Biochemist: The target is ribosome hibernation promoting factor from Pseudomonadota: MRIEVHGHDIEVTAALRDYVETRFRRVQRYLEQSDDIRVQLKLDKPRHCAEATVTRHGRTLHVDAAADDMYAAIDLLTDKLERALVRAKEKEHDQARRTGGLARSGGFG

The starting nanobody is: QVQLQESGGGLVQPGGSLRLSCAASGFTLSNAAMSWVRQAPGEGREWVSDILPYTGKTYYADSVKGRFTIARDNVKNTLYLLMDSLKSDDTAVYYCARNTGVSKNVELWDYWGQGTQVTVSS

A model of the two together, with the target as the first chain:
């Protein structure tokens, strides 16, 4: 997988980038090697907002979170992303059984 | 009520060492990103070092890398900055702060100590 971290009017420090990458390792087992992940960090006063978009085969899965600091927002984002990816994987397994192994995007749109 | 109190500053000769302390109350230090920031006379605030929640990973400004060490003692709920090989350019007021992650807007970091003076002079 490839993770890009971008800031909207905030600086993405090495600390923030490393934190996103470290926390997102937990979800790696639900990702494909070709998946692209874009993380956007922004301040929507007083809220620290983080969002992630996973692109797989031209389709996307999107999650977002907010908190009182950016590290907490990234923690919540990671939790939401994990849940969304688990649901997408379960849908792919269900569809594969019905179609004789031909899986589709799951929760991706 | 969150409070941060720095101590341990003083006058030291070039090449000397100091240990700064930051006692935290009202929150668990290891659950927050914590920073040391310094301000030299007539200058803006300069980030010095971070320690992250969860991982405890540390980061340093290039100007202090290899000479300064950030650490925390979770039993005492205290943050430290161990400063070695001090230079005159290190003269500043040193602050500890709870870091919200938005470095462009350090004024938005939610709690700051009052600062402790470090002076490096022959």

Structural biologist: Every structure and effect here is a computer prediction, with nothing measured in a lab.

Biochemist: Binder L52 rests against target A15, Y19 and Y71, while binder G101 grazes target L16, M70 and Y71. Does L52P with G101A reduce predicted affinity?

Structural biologist: Yes, it seems to fall sharply, and no reliable complex emerges. Proline may distort CDR2, or alanine may crowd CDR3, but their effects can't be separated.

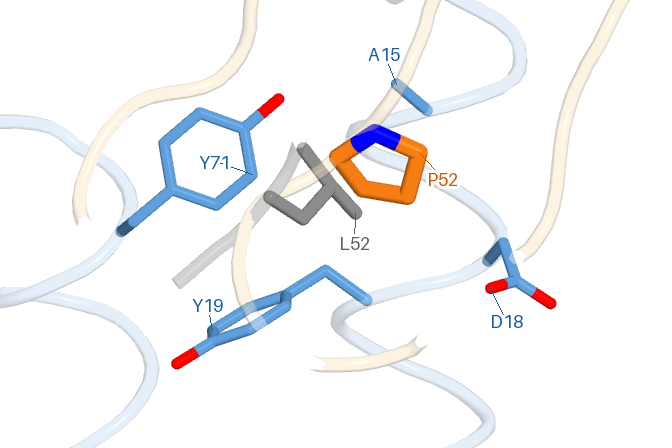
L52P near target A15, D18, Y19 and Y71, with the old side chain gray, the new orange and target residues blue. Here and below, any dashes link polar atoms that lie close in one sampled model; the discussion ignores those that don't recur across predictions.

Biochemist: Back at the start, binder S103 just brushes target T13. Is S103D, paired with L52I at that same leucine, bad news?

Structural biologist: Yes, predicted binding suffers, and the nanobody's placement is uncertain. Isoleucine's earlier branching or aspartate's charge could be responsible.

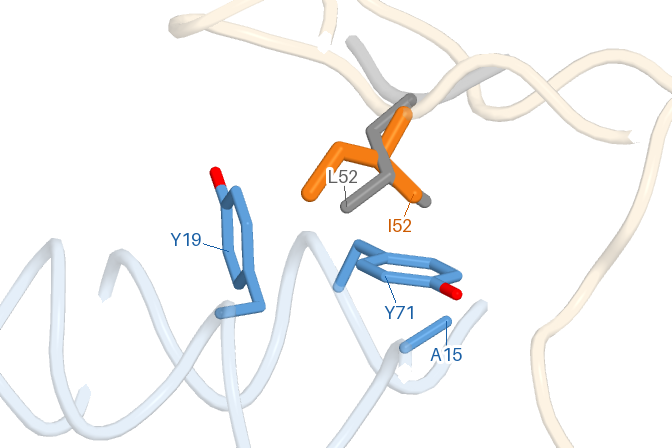
L52I beside target A15, Y19 and Y71.

Biochemist: Binder Y54 makes only glancing contact with target Y19 and R23. If the starting design acquires Y54N, which way does binding move?

Structural biologist: Upward, the prediction says. N54 hydrogen-bonds to target Y19 and D75 and leans on R23, although binder K104 loses its contact with target E11. The compact amide probably suits these polar neighbors better than a bulky ring. This becomes the working design.

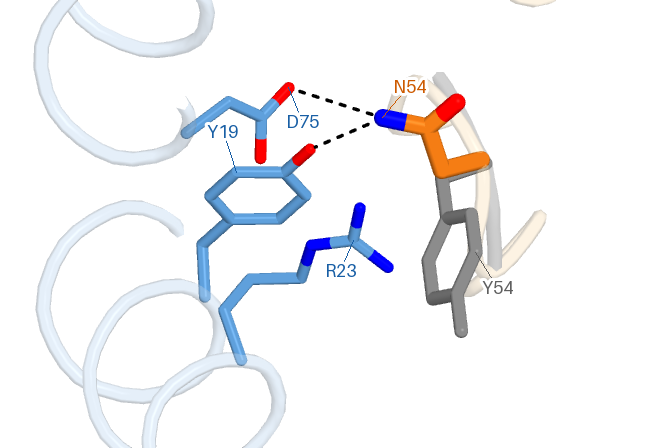
Y54N among target Y19, R23 and D75.

Biochemist: Binder Y59 sits against target A15 and hydrogen-bonds to D18. Does Y59L improve or worsen binding?

Structural biologist: It worsens predicted binding. Leucine keeps the A15 contact but loses the hydrogen bond, while binder K57 settles against target D18. Either tyrosine's ring or its hydroxyl might be missed.

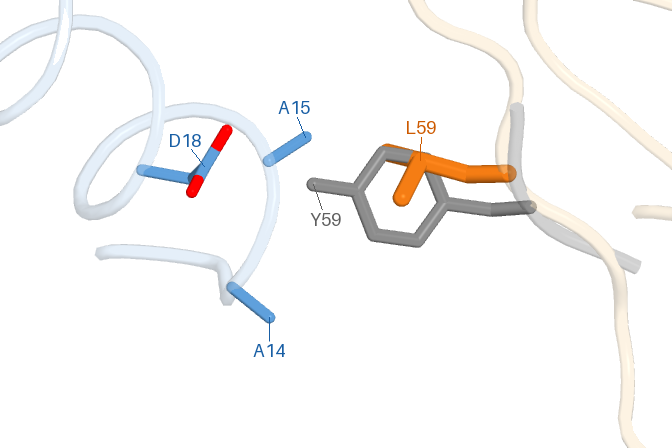
Y59L beside target A14, A15 and D18.

Biochemist: Binder N54 engages target Y19, R23 and D75, and binder G101 skims target L16, M70 and Y71. Is N54Q with G101A enhancing, neutral or detrimental?

Structural biologist: Strongly detrimental to modelled affinity, leaving no trustworthy arrangement. Glutamine may be too long, although alanine at 101 is again a suspect.

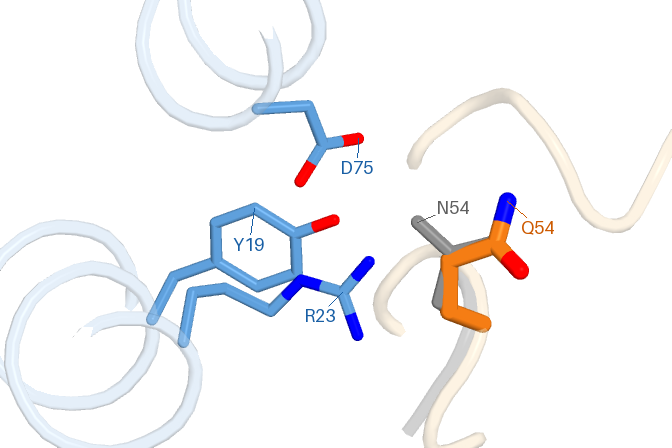
N54Q laid onto the earlier design's pose, with target Y19, R23 and D75.

Biochemist: Does G101L alone, at that same lightly touching glycine, reduce affinity?

Structural biologist: Yes, predicted affinity drops steeply, with no convincing docking. This spot probably lacks room for a side chain, or needs a backbone shape that glycine adopts easily.

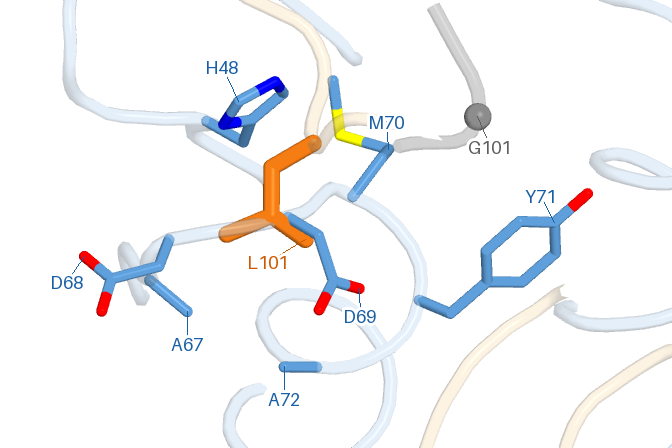
G101L laid onto the earlier design's pose, near target H48 and A67 through A72.

Biochemist: Returning to binder Y59, with its contacts to target A15 and D18, is Y59F bad news?

Structural biologist: No, good news: predicted binding rises. Phenylalanine lies against target A14, A15 and D18, and binder K57 also presses on D18. Given leucine's result, the flat ring seems to matter on this helix, while the hydrogen bond is dispensable. The working design now carries Y54N and Y59F.

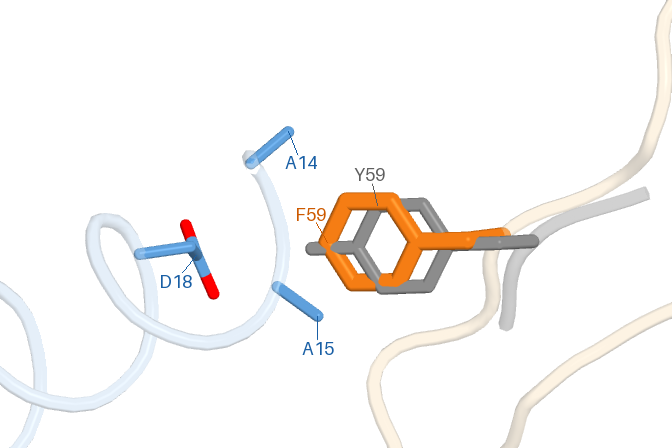
Y59F beside target A14, A15 and D18.

Biochemist: Binder A33 touches target Y71, and binder F59 covers target A14, A15 and D18. With A33V and F59Y, where would binding go?

Structural biologist: Far downward in the prediction, with no dependable pose. Restoring tyrosine presumably gives back the previous gain, but the Y54N design had that tyrosine and still docked. Only A33V distinguishes the two, suggesting that valine crowds target Y71.

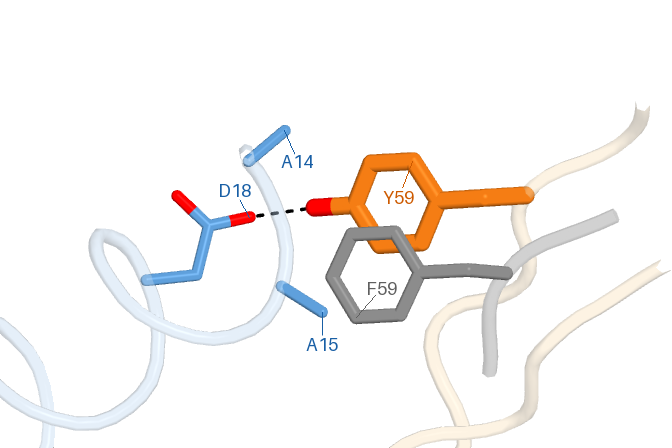
F59Y beside target A14, A15 and D18.

Biochemist: Binder D50 scarcely reaches target A15, while binder L52 nestles among target A15, Y19 and Y71. Does D50G with L52W help or hurt?

Structural biologist: It hurts computed binding badly, and the complex is unresolved. Tryptophan may overfill the space, or glycine may loosen CDR2.

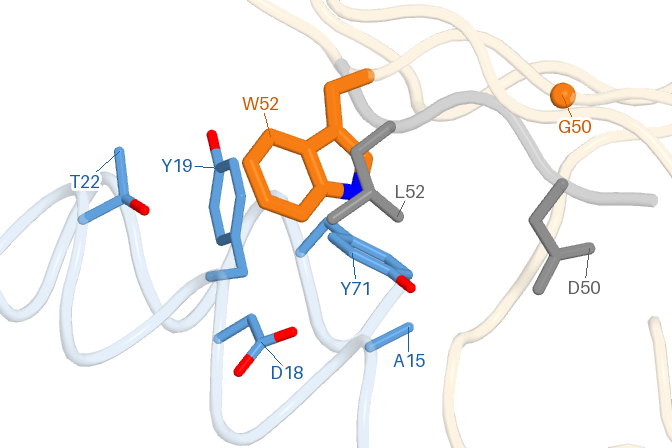
L52W and D50G near target A15, D18, Y19, T22 and Y71.

Biochemist: Binder S103 grazes target E11 and T13, and binder D110 has no consistent partner on the target. How would you classify S103R with D110Q?

Structural biologist: Enhancing, as modelled. R103 lies against target T13, binder T100 gains contact with target H48, and binder Q110 remains unengaged. Arginine's reach or the more positive overall charge might help, but neither mutation is tested alone. Both join the working design.

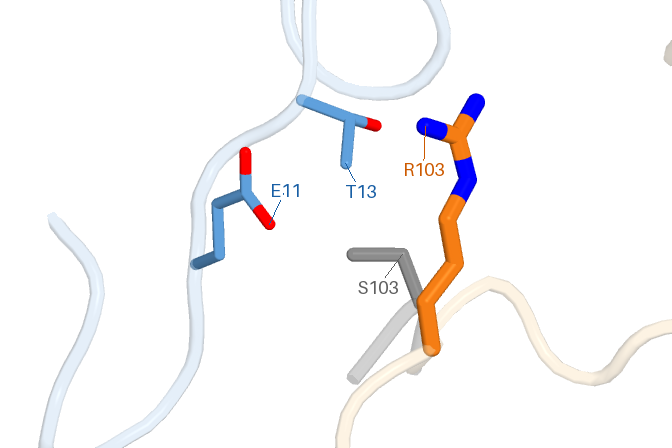
S103R beside target E11 and T13.

Biochemist: Binder L29 makes no lasting target contact. Does L29I reduce affinity?

Structural biologist: No, predicted affinity seems steady. Isoleucine doesn't engage the target either, which probably explains why. The working design keeps leucine.

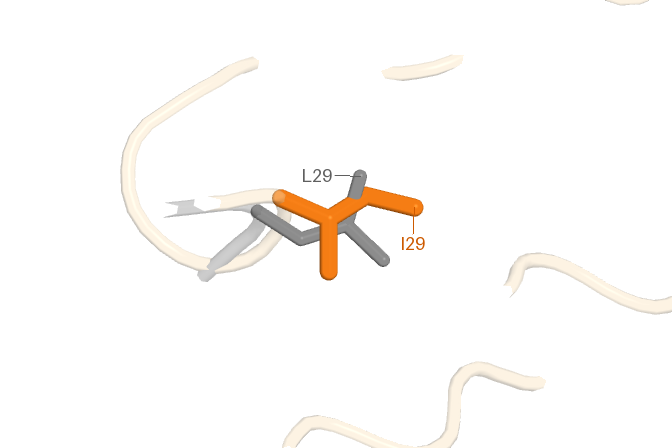
L29I, with no target residue close enough to draw.

Biochemist: Binder F59 spans target A14, A15 and D18. Frankly, is F59N bad news?

Structural biologist: Yes, expected binding suffers greatly. Asparagine holds none of those contacts, and a new salt bridge from binder R98 to target D69 doesn't compensate. A small amide apparently cannot replace the ring's broad surface.

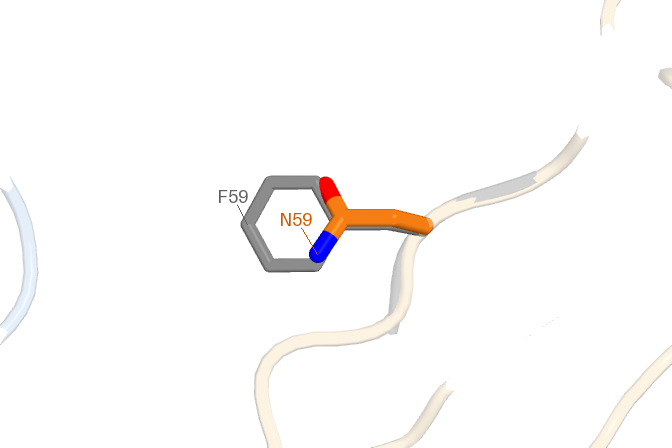
F59N, with the old binder laid onto the new pose and no target residue close enough to draw.

Biochemist: Binder P53 rests on target Y19 and Y71. If the working design takes P53M, which direction does binding move?

Structural biologist: Downward, by prediction. Methionine loses both contacts, though the bridge from binder R98 to target D69 appears again. Proline probably both fits against the tyrosines and holds the loop's shape.

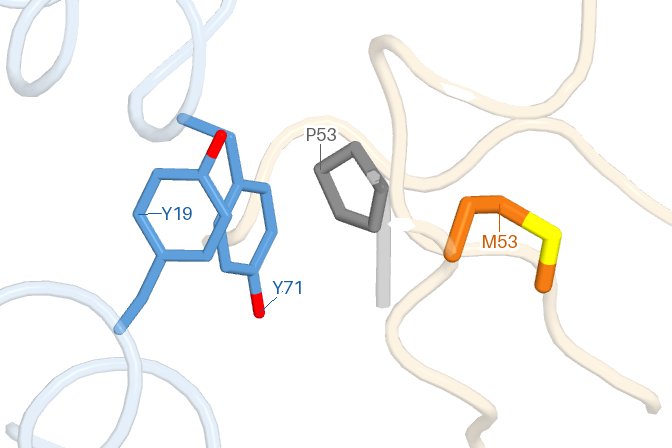
P53M beside target Y19 and Y71.

Biochemist: Binder E107 forms a salt bridge with target K45. Does E107R improve or worsen binding?

Structural biologist: Neither; the prediction looks neutral, so E107 stays. Arginine loses the bridge and finds no replacement. Perhaps that charge pair contributes little, as is common when water competes for it.

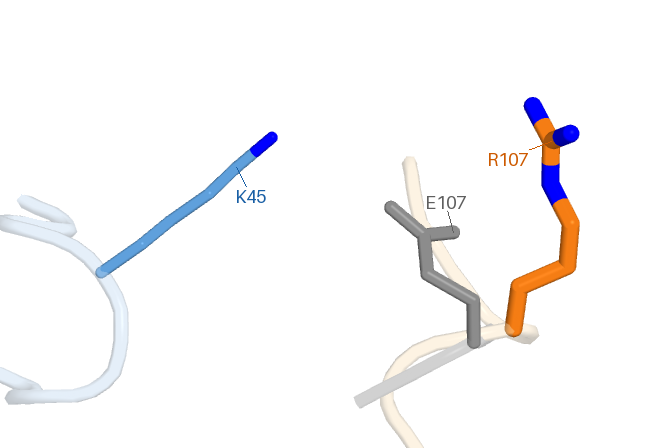
E107R near target K45.

Biochemist: Binder N105 contacts target L43, and binder F59 covers target A14, A15 and D18. Is F59V with N105Y enhancing, neutral or detrimental?

Structural biologist: Very detrimental to predicted affinity. Y105 reaches target L43 and K45, but V59 merely brushes target A15. Losing the ring fits the earlier results at 59, although N105Y's own effect is unknown.

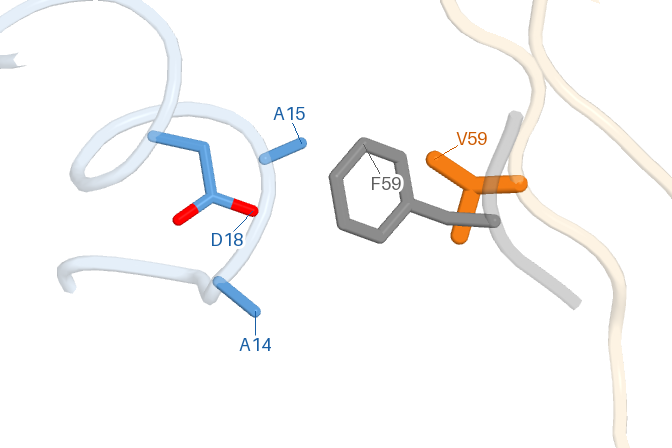
F59V beside target A14, A15 and D18.

Biochemist: Binder V102 leans on target I10. Does V102T reduce affinity?

Structural biologist: No, computed affinity holds about level. Threonine keeps that contact, probably because its branched shape resembles valine's. The working design retains valine.

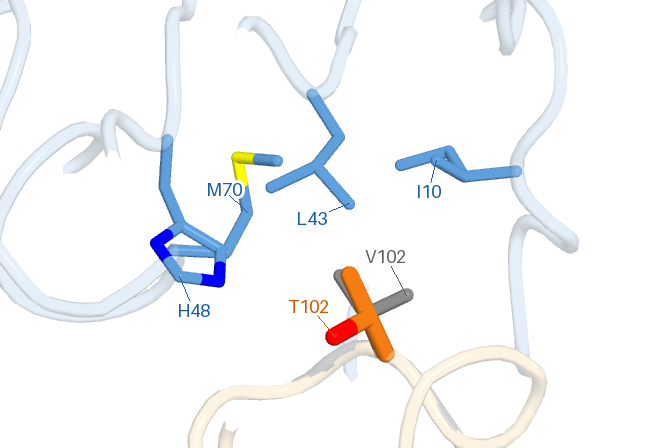
V102T among target I10, L43, H48 and M70.

Biochemist: Binder L108 sits against target L43 and K45. Is L108I bad news?

Structural biologist: Yes, predicted binding falls a long way, and both contacts disappear. Isoleucine is similarly hydrophobic, so its branching next to the backbone probably spoils the fit or shifts the loop.

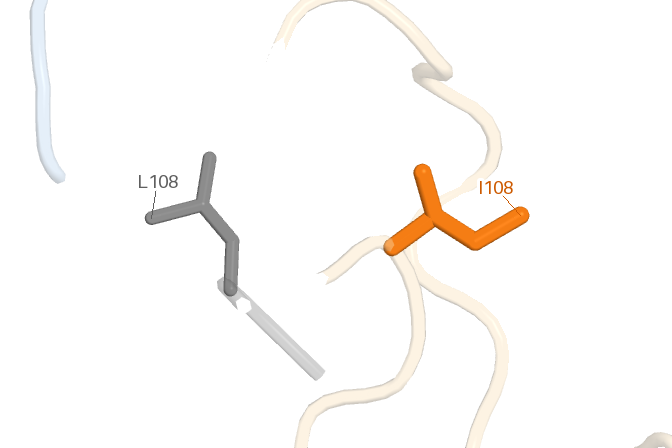
L108I, with the old binder laid onto the new pose and no target residue close enough to draw.

Biochemist: Binder K104 only skims target D9. With K104V, where would binding move?

Structural biologist: Probably nowhere; the prediction stays flat. Valine makes no stable contact, and lysine apparently had little to lose. The mutation isn't kept.

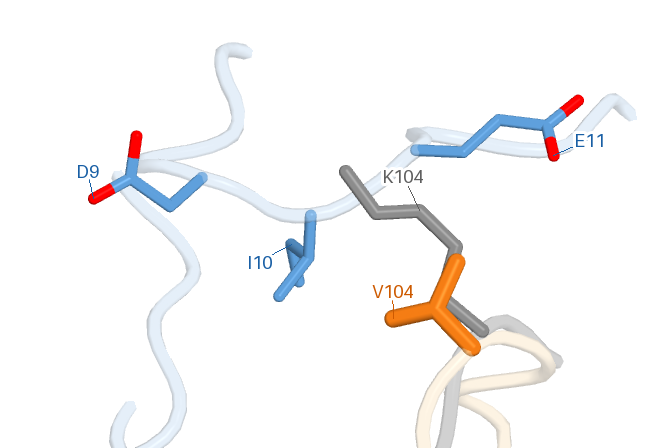
K104V near target D9, I10 and E11.

Biochemist: Which design ranks highest overall?

Structural biologist: The one carrying Y54N, Y59F, S103R and D110Q. Its predicted binding is far better than the start's, with moderate confidence in the interface. Its sequence is: QVQLQESGGGLVQPGGSLRLSCAASGFTLSNAAMSWVRQAPGEGREWVSDILPNTGKTFYADSVKGRFTIARDNVKNTLYLLMDSLKSDDTAVYYCARNTGVRKNVELWQYWGQGTQVTVSS

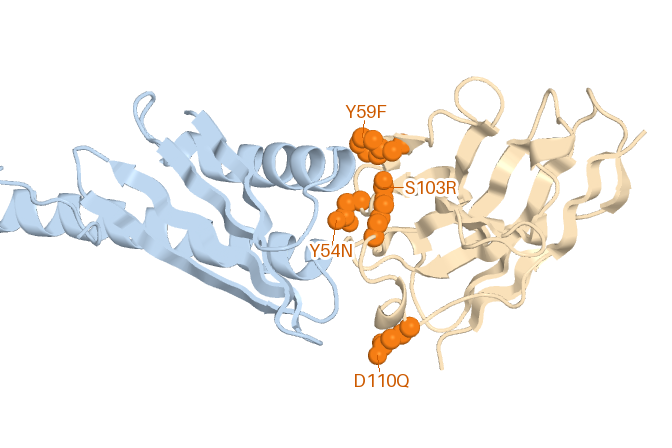
The final complex, with the target pale blue, the binder pale orange and side chains that differ from the start as orange spheres.

Biochemist: What does this target want from a binder?

Structural biologist: The predictions favor a close fit against its helices. That means a small alanine at binder 33 against target Y71, and leucine at 52 and proline at 53 against target Y19 and Y71. They also favor a compact, polar asparagine at binder 54, which retains its hydrogen bond to target Y19, and phenylalanine at binder 59 over target A14, A15 and D18. Binder K57 pairs with target D18, though its importance is untested.

In CDR3, they favor glycine at 101, valine or threonine at 102 against target I10, and leucine at 108 against target L43 and K45. Binder R103 and Q110 are favored as a pair, and binder T100 makes a backbone hydrogen bond to target M70. Binder positions 29, 104 and 107 tolerate the mutations tried. The changes to avoid are adding bulk at binder 33 or 101, removing the ring at 53 or 59, and swapping leucine for isoleucine at 108. Replacing binder L52 also looks risky, although that evidence comes only from paired mutations.